Biochemist: A tyrosine stands out on the strands that form this site on NapD, a chaperone from Aeromonadaceae. Facing it is a 73-residue helical minibinder.

The target is: MTEHEWHVASLVVYCRPEHMQAAMDAITRLEGVEVPVSSDQGKLVVAIEGPSKRGVVDAIDRIALLDGILSTTLIYHEFAELEAGEEQQ

The starting binder is: MRELLRIAYRETMHLIGAAAVLKGVSDEEAIKSLKEKVRKVFEDFMSKPELTRSDFKEMLHQMLRLLSEFFNN

Structure prediction before any mutation:
Amino acid sequence: MTEHEWHVASLVVYCRPEHMQAAMDAITRLEGVEVPVSSDQGKLVVAIEGPSKRGVVDAIDRIALLDGILSTTLIYHEFAELEAGEEQQ
Amino acid sequence: MRELLRIAYRETMHLIGAAAVLKGVSDEEAIKSLKEKVRKVFEDFMSKPELTRSDFKEMLHQMLRLLSEFFNN
């Protein structure tokens, strides 16, 4: 009964091109995180979803600490409240 | 739940803009066509009488797939 909220967040990540594949692999292993768009210049569009603001912030921090990451820019972050029982897991 | 779907739809519109800048896409009609496809997906899901967490995830997945297909090689 901890799922009263659901968060979505989006960011643009810039990384060194030589680190890009390893960074993408690490990013996509994070729960609730996808990379729908990428460029061969090291620019990534990243989408995050999860049950809490803390989890979103933690994911962003983990991304920012990956080798070769030069910047992370949050472009969207919102949440909605869920009714009790909407969470089926 | 409808609020969550609206939030995901707005997020996807922001993602389209960011991706267009990142990839250097200036074809306004192509971008408009992508936005219309995303809007169609949103409208289809919002037309359902009841929505679940699974519907949200499926809608978002479909929208992100449209972006990936449009912007990636």
């Amino acid at each position: 009964m901890t799922e009263h909220e659901w968060h979505v967040a989006s960011l643009v990540v810039y990384c060194r091109p030589e680190h890009m594949q390893a960074a993408m692999d690490a990013i996509t292993r994070l729960e609730g995180v996808e990379v729908p768009v990428s460029s061969d210049q090291g620019k990534l569009v990243v989408a995050i979803e999860g049950p809490s603001k803390r989890g979103v912030v933690d994911a962003i921090d983990r991304i920012a600490l990956l080798d070769g990451i030069l910047s992370t820019t949050l472009i969207y972050h919102e949440f909605a409240e869920l009714e009790a029982g909407e969470e089926q897991q | 739940m409808r609020e969550l779907l609206r939030i995901a739809y707005r997020e996807t519109m922001h993602l389209i803009g960011a991706a267009a800048v990142l990839k250097g896409v200036s074809d306004e009609e192509a971008i408009k066509s992508l936005k219309e496809k995303v809007r169609k997906v949103f409208e289809d899901f919002m037309s359902k009488p009841e929505l679940t967490r699974s519907d949200f995830k499926e809608m978002l997945h479909q929208m992100l797939r449209l972006l990936s297909e449009f912007f990636n090689n």

Structural biologist: That is target Y76, beside binder helix 1; helix 3 also meets the site. All structures and binding changes here are computed, not measured. Each design is built on and compared with the best so far, the reference.

Biochemist: Would L4F with E11H improve our hold on the target?

Structural biologist: No, a predicted setback. F4 keeps target W6 and A80 and adds E5, E81 and L82. H11 retains the hydrogen bond to target S10 and adds one to A9's backbone. However, binder I7 loses its backbone hydrogen bond to target Y76, and binder K23 and F56 lose some packing. Neither swap can be blamed alone.

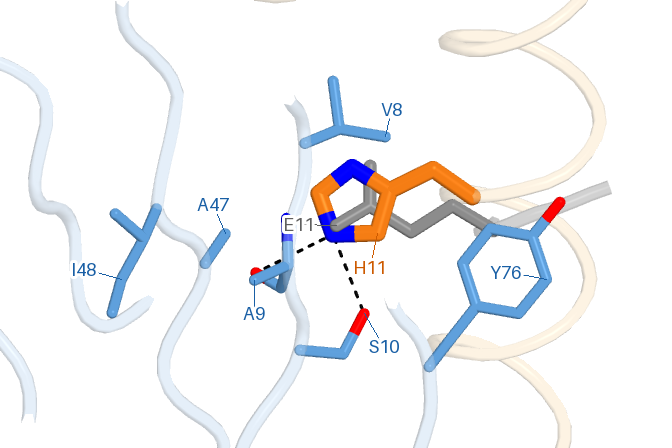
E11H, with the old side chain gray, the new one orange, and target V8, A9, S10 and Y76 blue. These views use one predicted model apiece and draw its polar contacts as dashes; a bond that most other predictions lack is treated as absent in the text.

Biochemist: Does M1R leave affinity intact?

Structural biologist: No, predicted affinity drops. Either loop residue only grazes the target near E86. Binder I7's bond to target Y76 disappears, but the local contacts don't explain why.

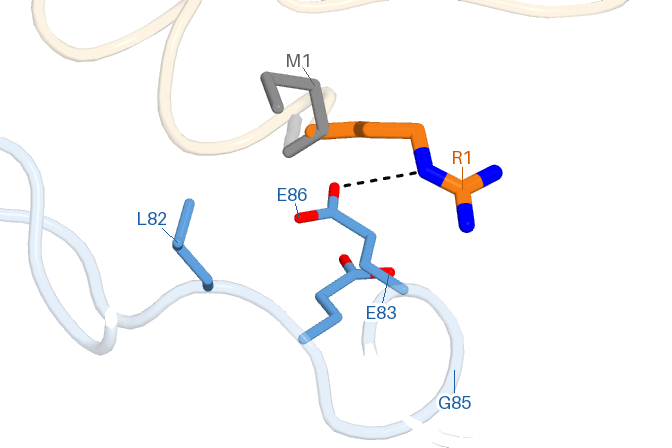
M1R near target L82, E83 and E86.

Biochemist: Is the H61R design going to bind worse?

Structural biologist: No, about equally in the prediction. This helix 3 histidine only brushes target E34, and arginine finds no lasting partner, so little seems at stake. The reference stays.

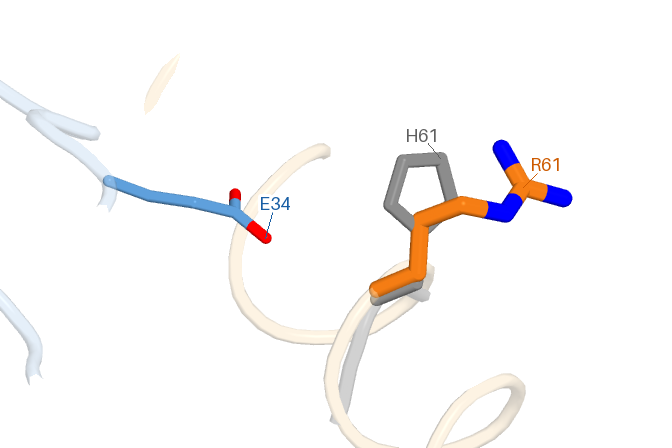
H61R beside target E34.

Biochemist: Would L4Y improve on the reference?

Structural biologist: No, it is modelled as a setback. Tyrosine keeps helix 1 against target W6 and A80 and reaches L82, but binder I7's bond to target Y76 and binder F56's contact with target V8 go. The design containing F4 loses both too, so a ring here may shift the fit.

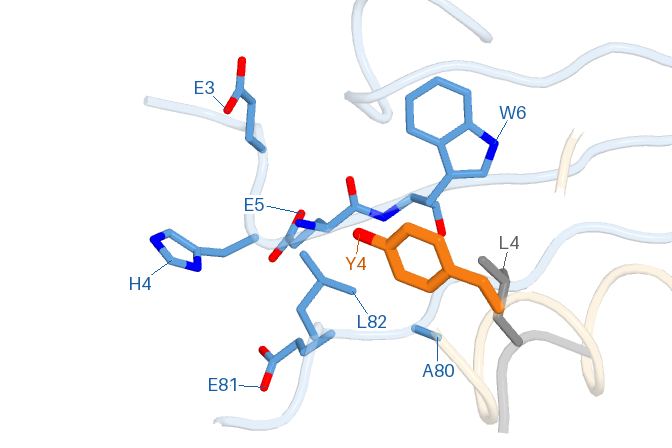
L4Y with target W6, A80 and L82.

Biochemist: Does affinity survive E3Y with I7F?

Structural biologist: No, predicted affinity falls sharply. In the reference, both helix 1 residues touch target A80, and binder I7 also lies against target Y76, E78 and F79. The variant cannot be placed reliably, so its contacts are unknown.

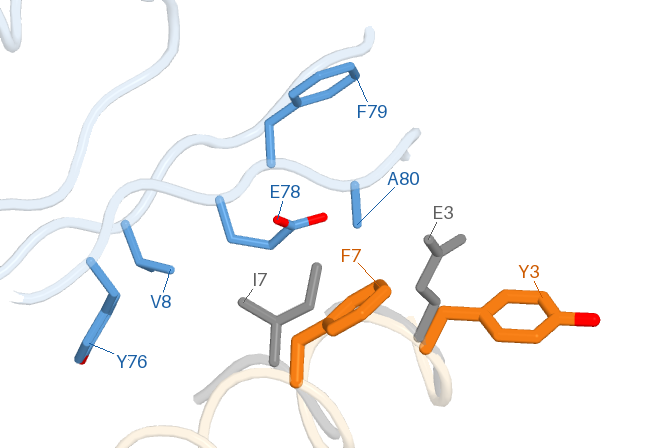
I7F and E3Y with target Y76, E78, F79 and A80.

Biochemist: Will K57Y bind worse?

Structural biologist: Yes, worse by prediction. The helix 3 lysine forms a salt bridge with target E49, which tyrosine hardly touches. Losing that charge pair is the likely cost.

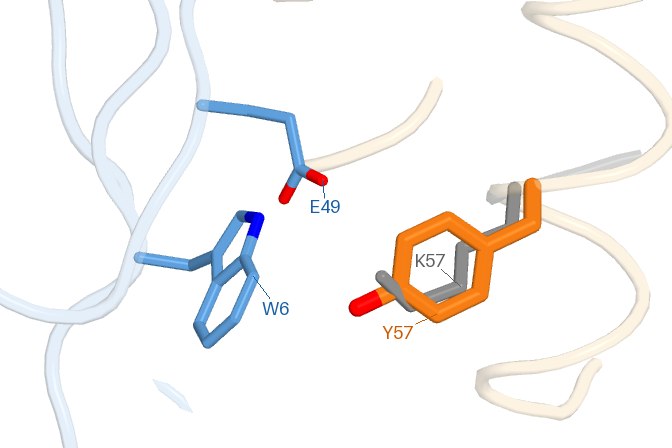
K57Y near target W6 and E49.

Biochemist: Would H14K with T52S be a step up?

Structural biologist: No, a large predicted setback. Binder H14, on helix 1, rests against target Y76, while binder T52, in a loop, has no steady partner. With no trustworthy pose for the variant, I can't explain the loss or separate the swaps.

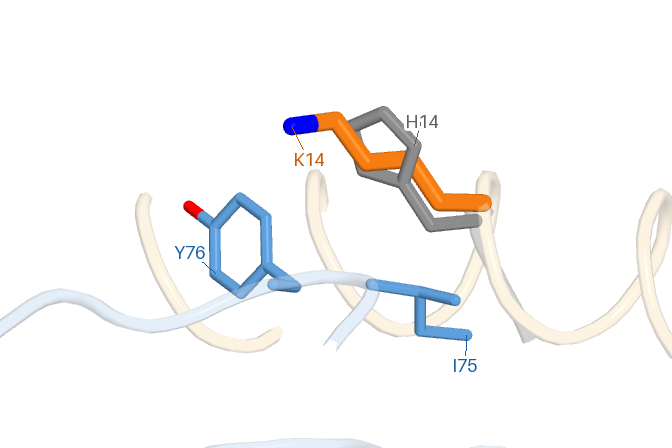
H14K laid onto the reference pose, beside target I75 and Y76.

Biochemist: Does I7F alone preserve affinity?

Structural biologist: No, computed affinity drops. Phenylalanine keeps the backbone hydrogen bond to target Y76 and the contacts with E78, F79 and A80, but stops packing against Y76. Branched isoleucine probably fits better. The drop is smaller than with E3Y included, suggesting that swap adds harm in that pairing.

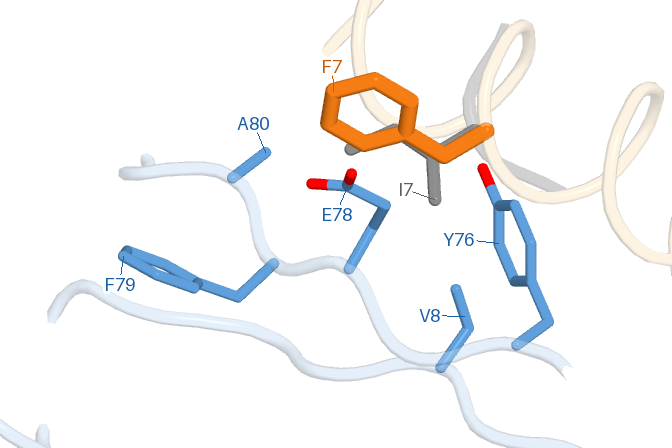
I7F among target Y76, E78, F79 and A80.

Biochemist: Is I7W going to bind worse?

Structural biologist: Yes, far worse in the prediction. Isoleucine's seat along target Y76 to A80 gives way to an uncertain pose. Plausibly, the still larger ring cannot fit between helix and strand.

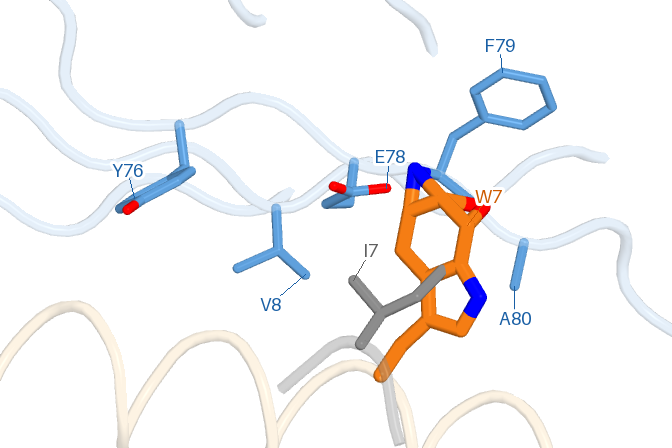
I7W with target V8, Y76 and F79.

Biochemist: Would trading the reference for F56R help?

Structural biologist: No, a computed setback. On helix 3, phenylalanine covers target W6, V8 and E49. Arginine keeps W6 and forms a salt bridge with E49 but leaves V8, while helix 1 loses some contact with target Y76 and S10. The charge pair apparently cannot replace the hydrophobic packing.

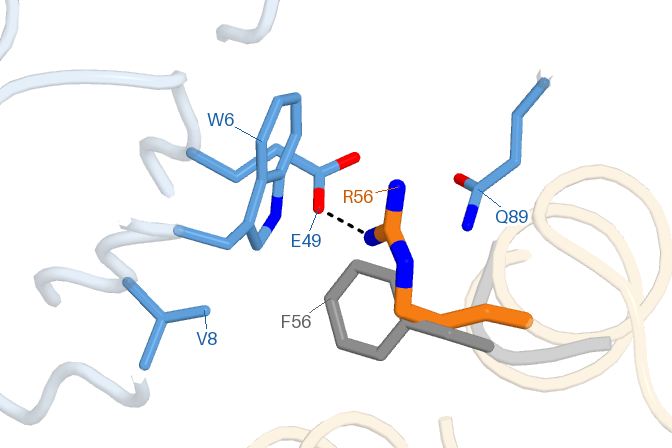
F56R beside target W6, V8 and E49.

Biochemist: Does F71V leave affinity intact?

Structural biologist: No, predicted affinity plunges. The phenylalanine, late in helix 3, lies on target V37, and the variant has no dependable placement. Valine may be too short to cover that hydrophobic spot.

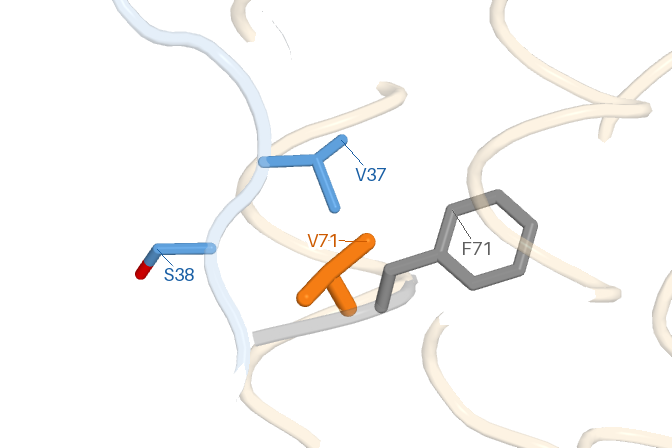
F71V near target V37 and S38.

Biochemist: Will E3A weaken binding?

Structural biologist: No, it is expected to bind about equally. Alanine only skims target A80, where glutamate packs, and binder F56 slips off target V8. Neither contact seems decisive here. The swap isn't kept.

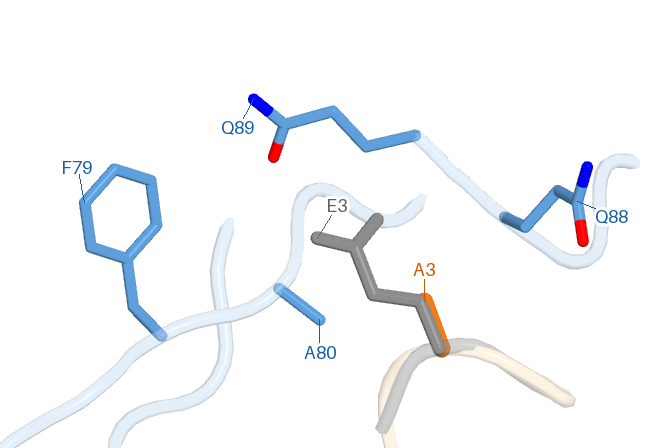
E3A near target F79 and A80.

Biochemist: Would E58V give us a better binder?

Structural biologist: No, a lateral change in the prediction. Neither side chain at this helix 3 position steadily engages the target. The starting design remains the reference.

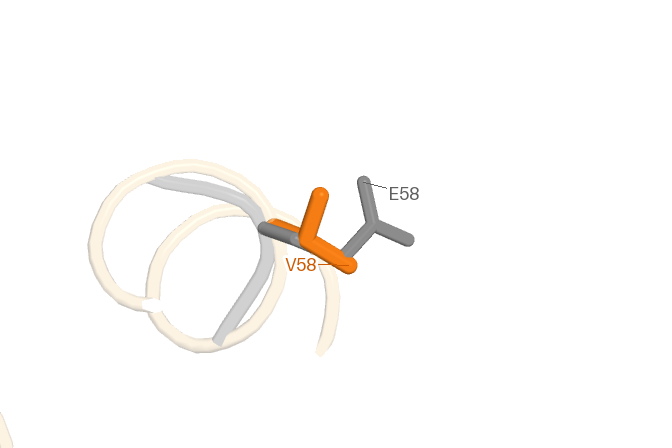
E58V, with no target residue close enough to draw.

Biochemist: Does R53F leave affinity where it is?

Structural biologist: No, predicted affinity actually rises greatly. Arginine on helix 3 touches target W6; phenylalanine keeps that and adds L82 and E87. A neutral ring probably suits the tryptophan and leucine better. Elsewhere, binder M1 meets target E86, binder K57 packs against target E49, and binder S54 makes a backbone hydrogen bond with target Q89. This becomes the reference.

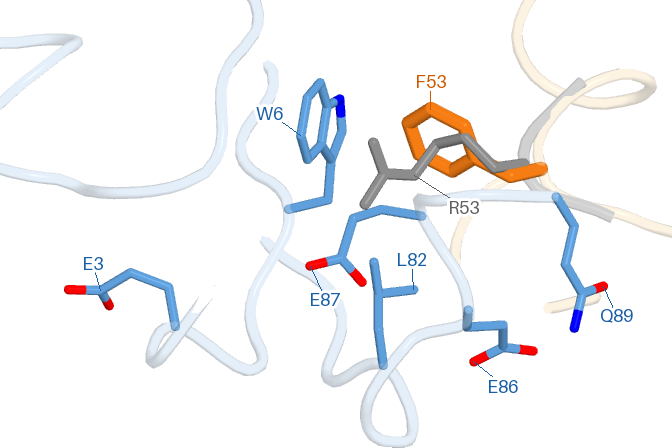
R53F among target W6, L82, E87 and Q89.

Biochemist: Is L22I going to bind worse?

Structural biologist: No, better by prediction. Leucine on helix 1 contacts target K43 and L44, and isoleucine adds V45. Branching nearer the backbone may fit this strand more snugly while staying hydrophobic. The swap joins R53F in the reference.

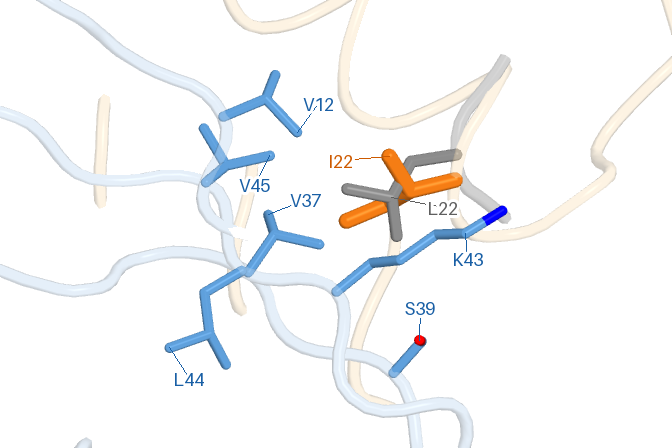
L22I against target K43, L44 and V45.

Biochemist: Would R10T with I22R improve on that?

Structural biologist: No, a large modelled setback, with no reliable pose. In the reference, binder R10 on helix 1 packs against and hydrogen-bonds to target Y76, and binder I22 covers target K43 to V45. Threonine may fall short, or arginine may bring charge into hydrophobic packing; the pair doesn't tell us which.

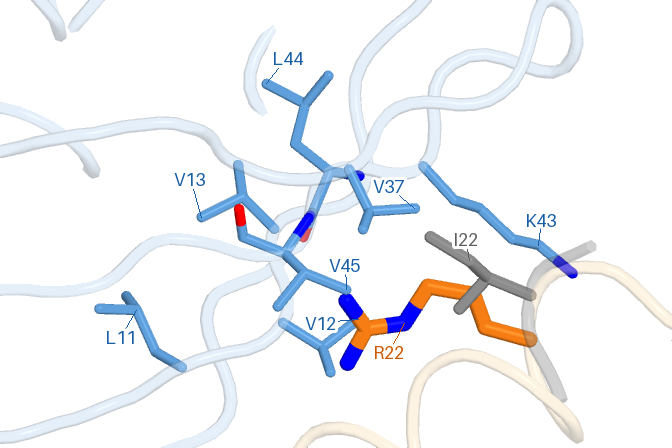
I22R laid onto the reference pose, near target K43, L44 and V45.

Biochemist: Does I7Y keep affinity intact?

Structural biologist: No, expected affinity drops. In this reference, isoleucine touches target V8, E78 and F79. Tyrosine trades V8 for A80 and gains a backbone hydrogen bond to target Y76, while binder R10 loses its own bond there. Every aromatic tried at position 7 fares worse, which suggests a limit on size or shape.

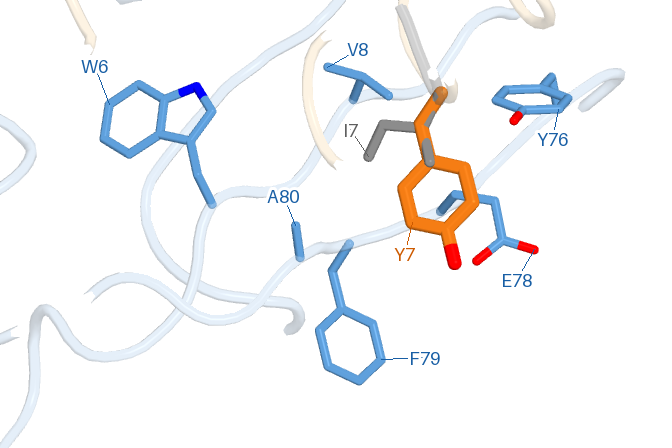
I7Y among target V8, Y76, F79 and A80.

Biochemist: Will H14K with L60R bind worse?

Structural biologist: No, predicted binding improves, and both swaps are kept. Leucine on helix 3 scarcely reaches target E49; arginine packs against it, forms a salt bridge and hydrogen-bonds to target I48's backbone. Binder K14 rests on target Y76, as histidine does. Binder I7 and L64 gain packing, while E11 and I22 lose some and R10 loses its hydrogen bond. R60's pairing is a plausible cause, but neither swap is tested alone, and H14K also appears in a much poorer design.

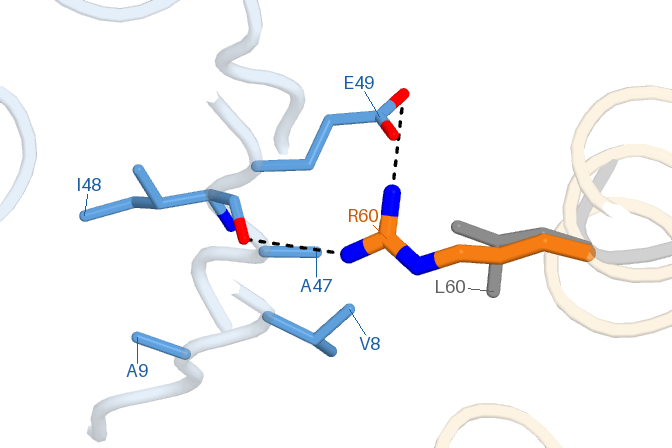
L60R beside target A47, I48 and E49.

Biochemist: Which design comes out best overall?

Structural biologist: The one carrying H14K, L22I, R53F and L60R. It is predicted to bind far better than the start, with a confidently modelled interface.

Its sequence is: MRELLRIAYRETMKLIGAAAVIKGVSDEEAIKSLKEKVRKVFEDFMSKPELTFSDFKEMRHQMLRLLSEFFNN

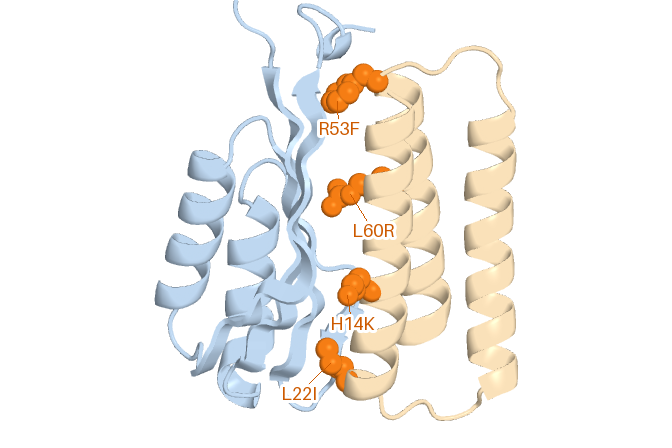
The final complex, target pale blue and binder pale orange, with side chains that differ from the start as orange spheres.

Biochemist: So what does this target want from a binder?

Structural biologist: The predictions favor hydrophobic packing across its strands, with positive charge beside target E49. On binder helix 3, that means F53 against target W6 and L82, F56 against target W6 and V8, and F71 on target V37, while K57 and R60 supply the salt bridges.

On helix 1, they favor aliphatic side chains: L4 by target W6 and A80, I7 by target Y76 to A80, and I22 by target K43. The best design also keeps hydrogen bonds from binder E11 to target S10, and from binder K23 and N72 to the target backbone around S38, though no swap isolates their value. Binder positions 3, 58 and 61 tolerate alanine, valine and arginine, respectively.

The predictions argue against aromatic rings at binder positions 4 and 7, arginine at 1 or 56, shrinking F71 to valine, and trading K57's charge for tyrosine. They also favor judging the whole interface, since a side chain that gains contacts can cost others theirs.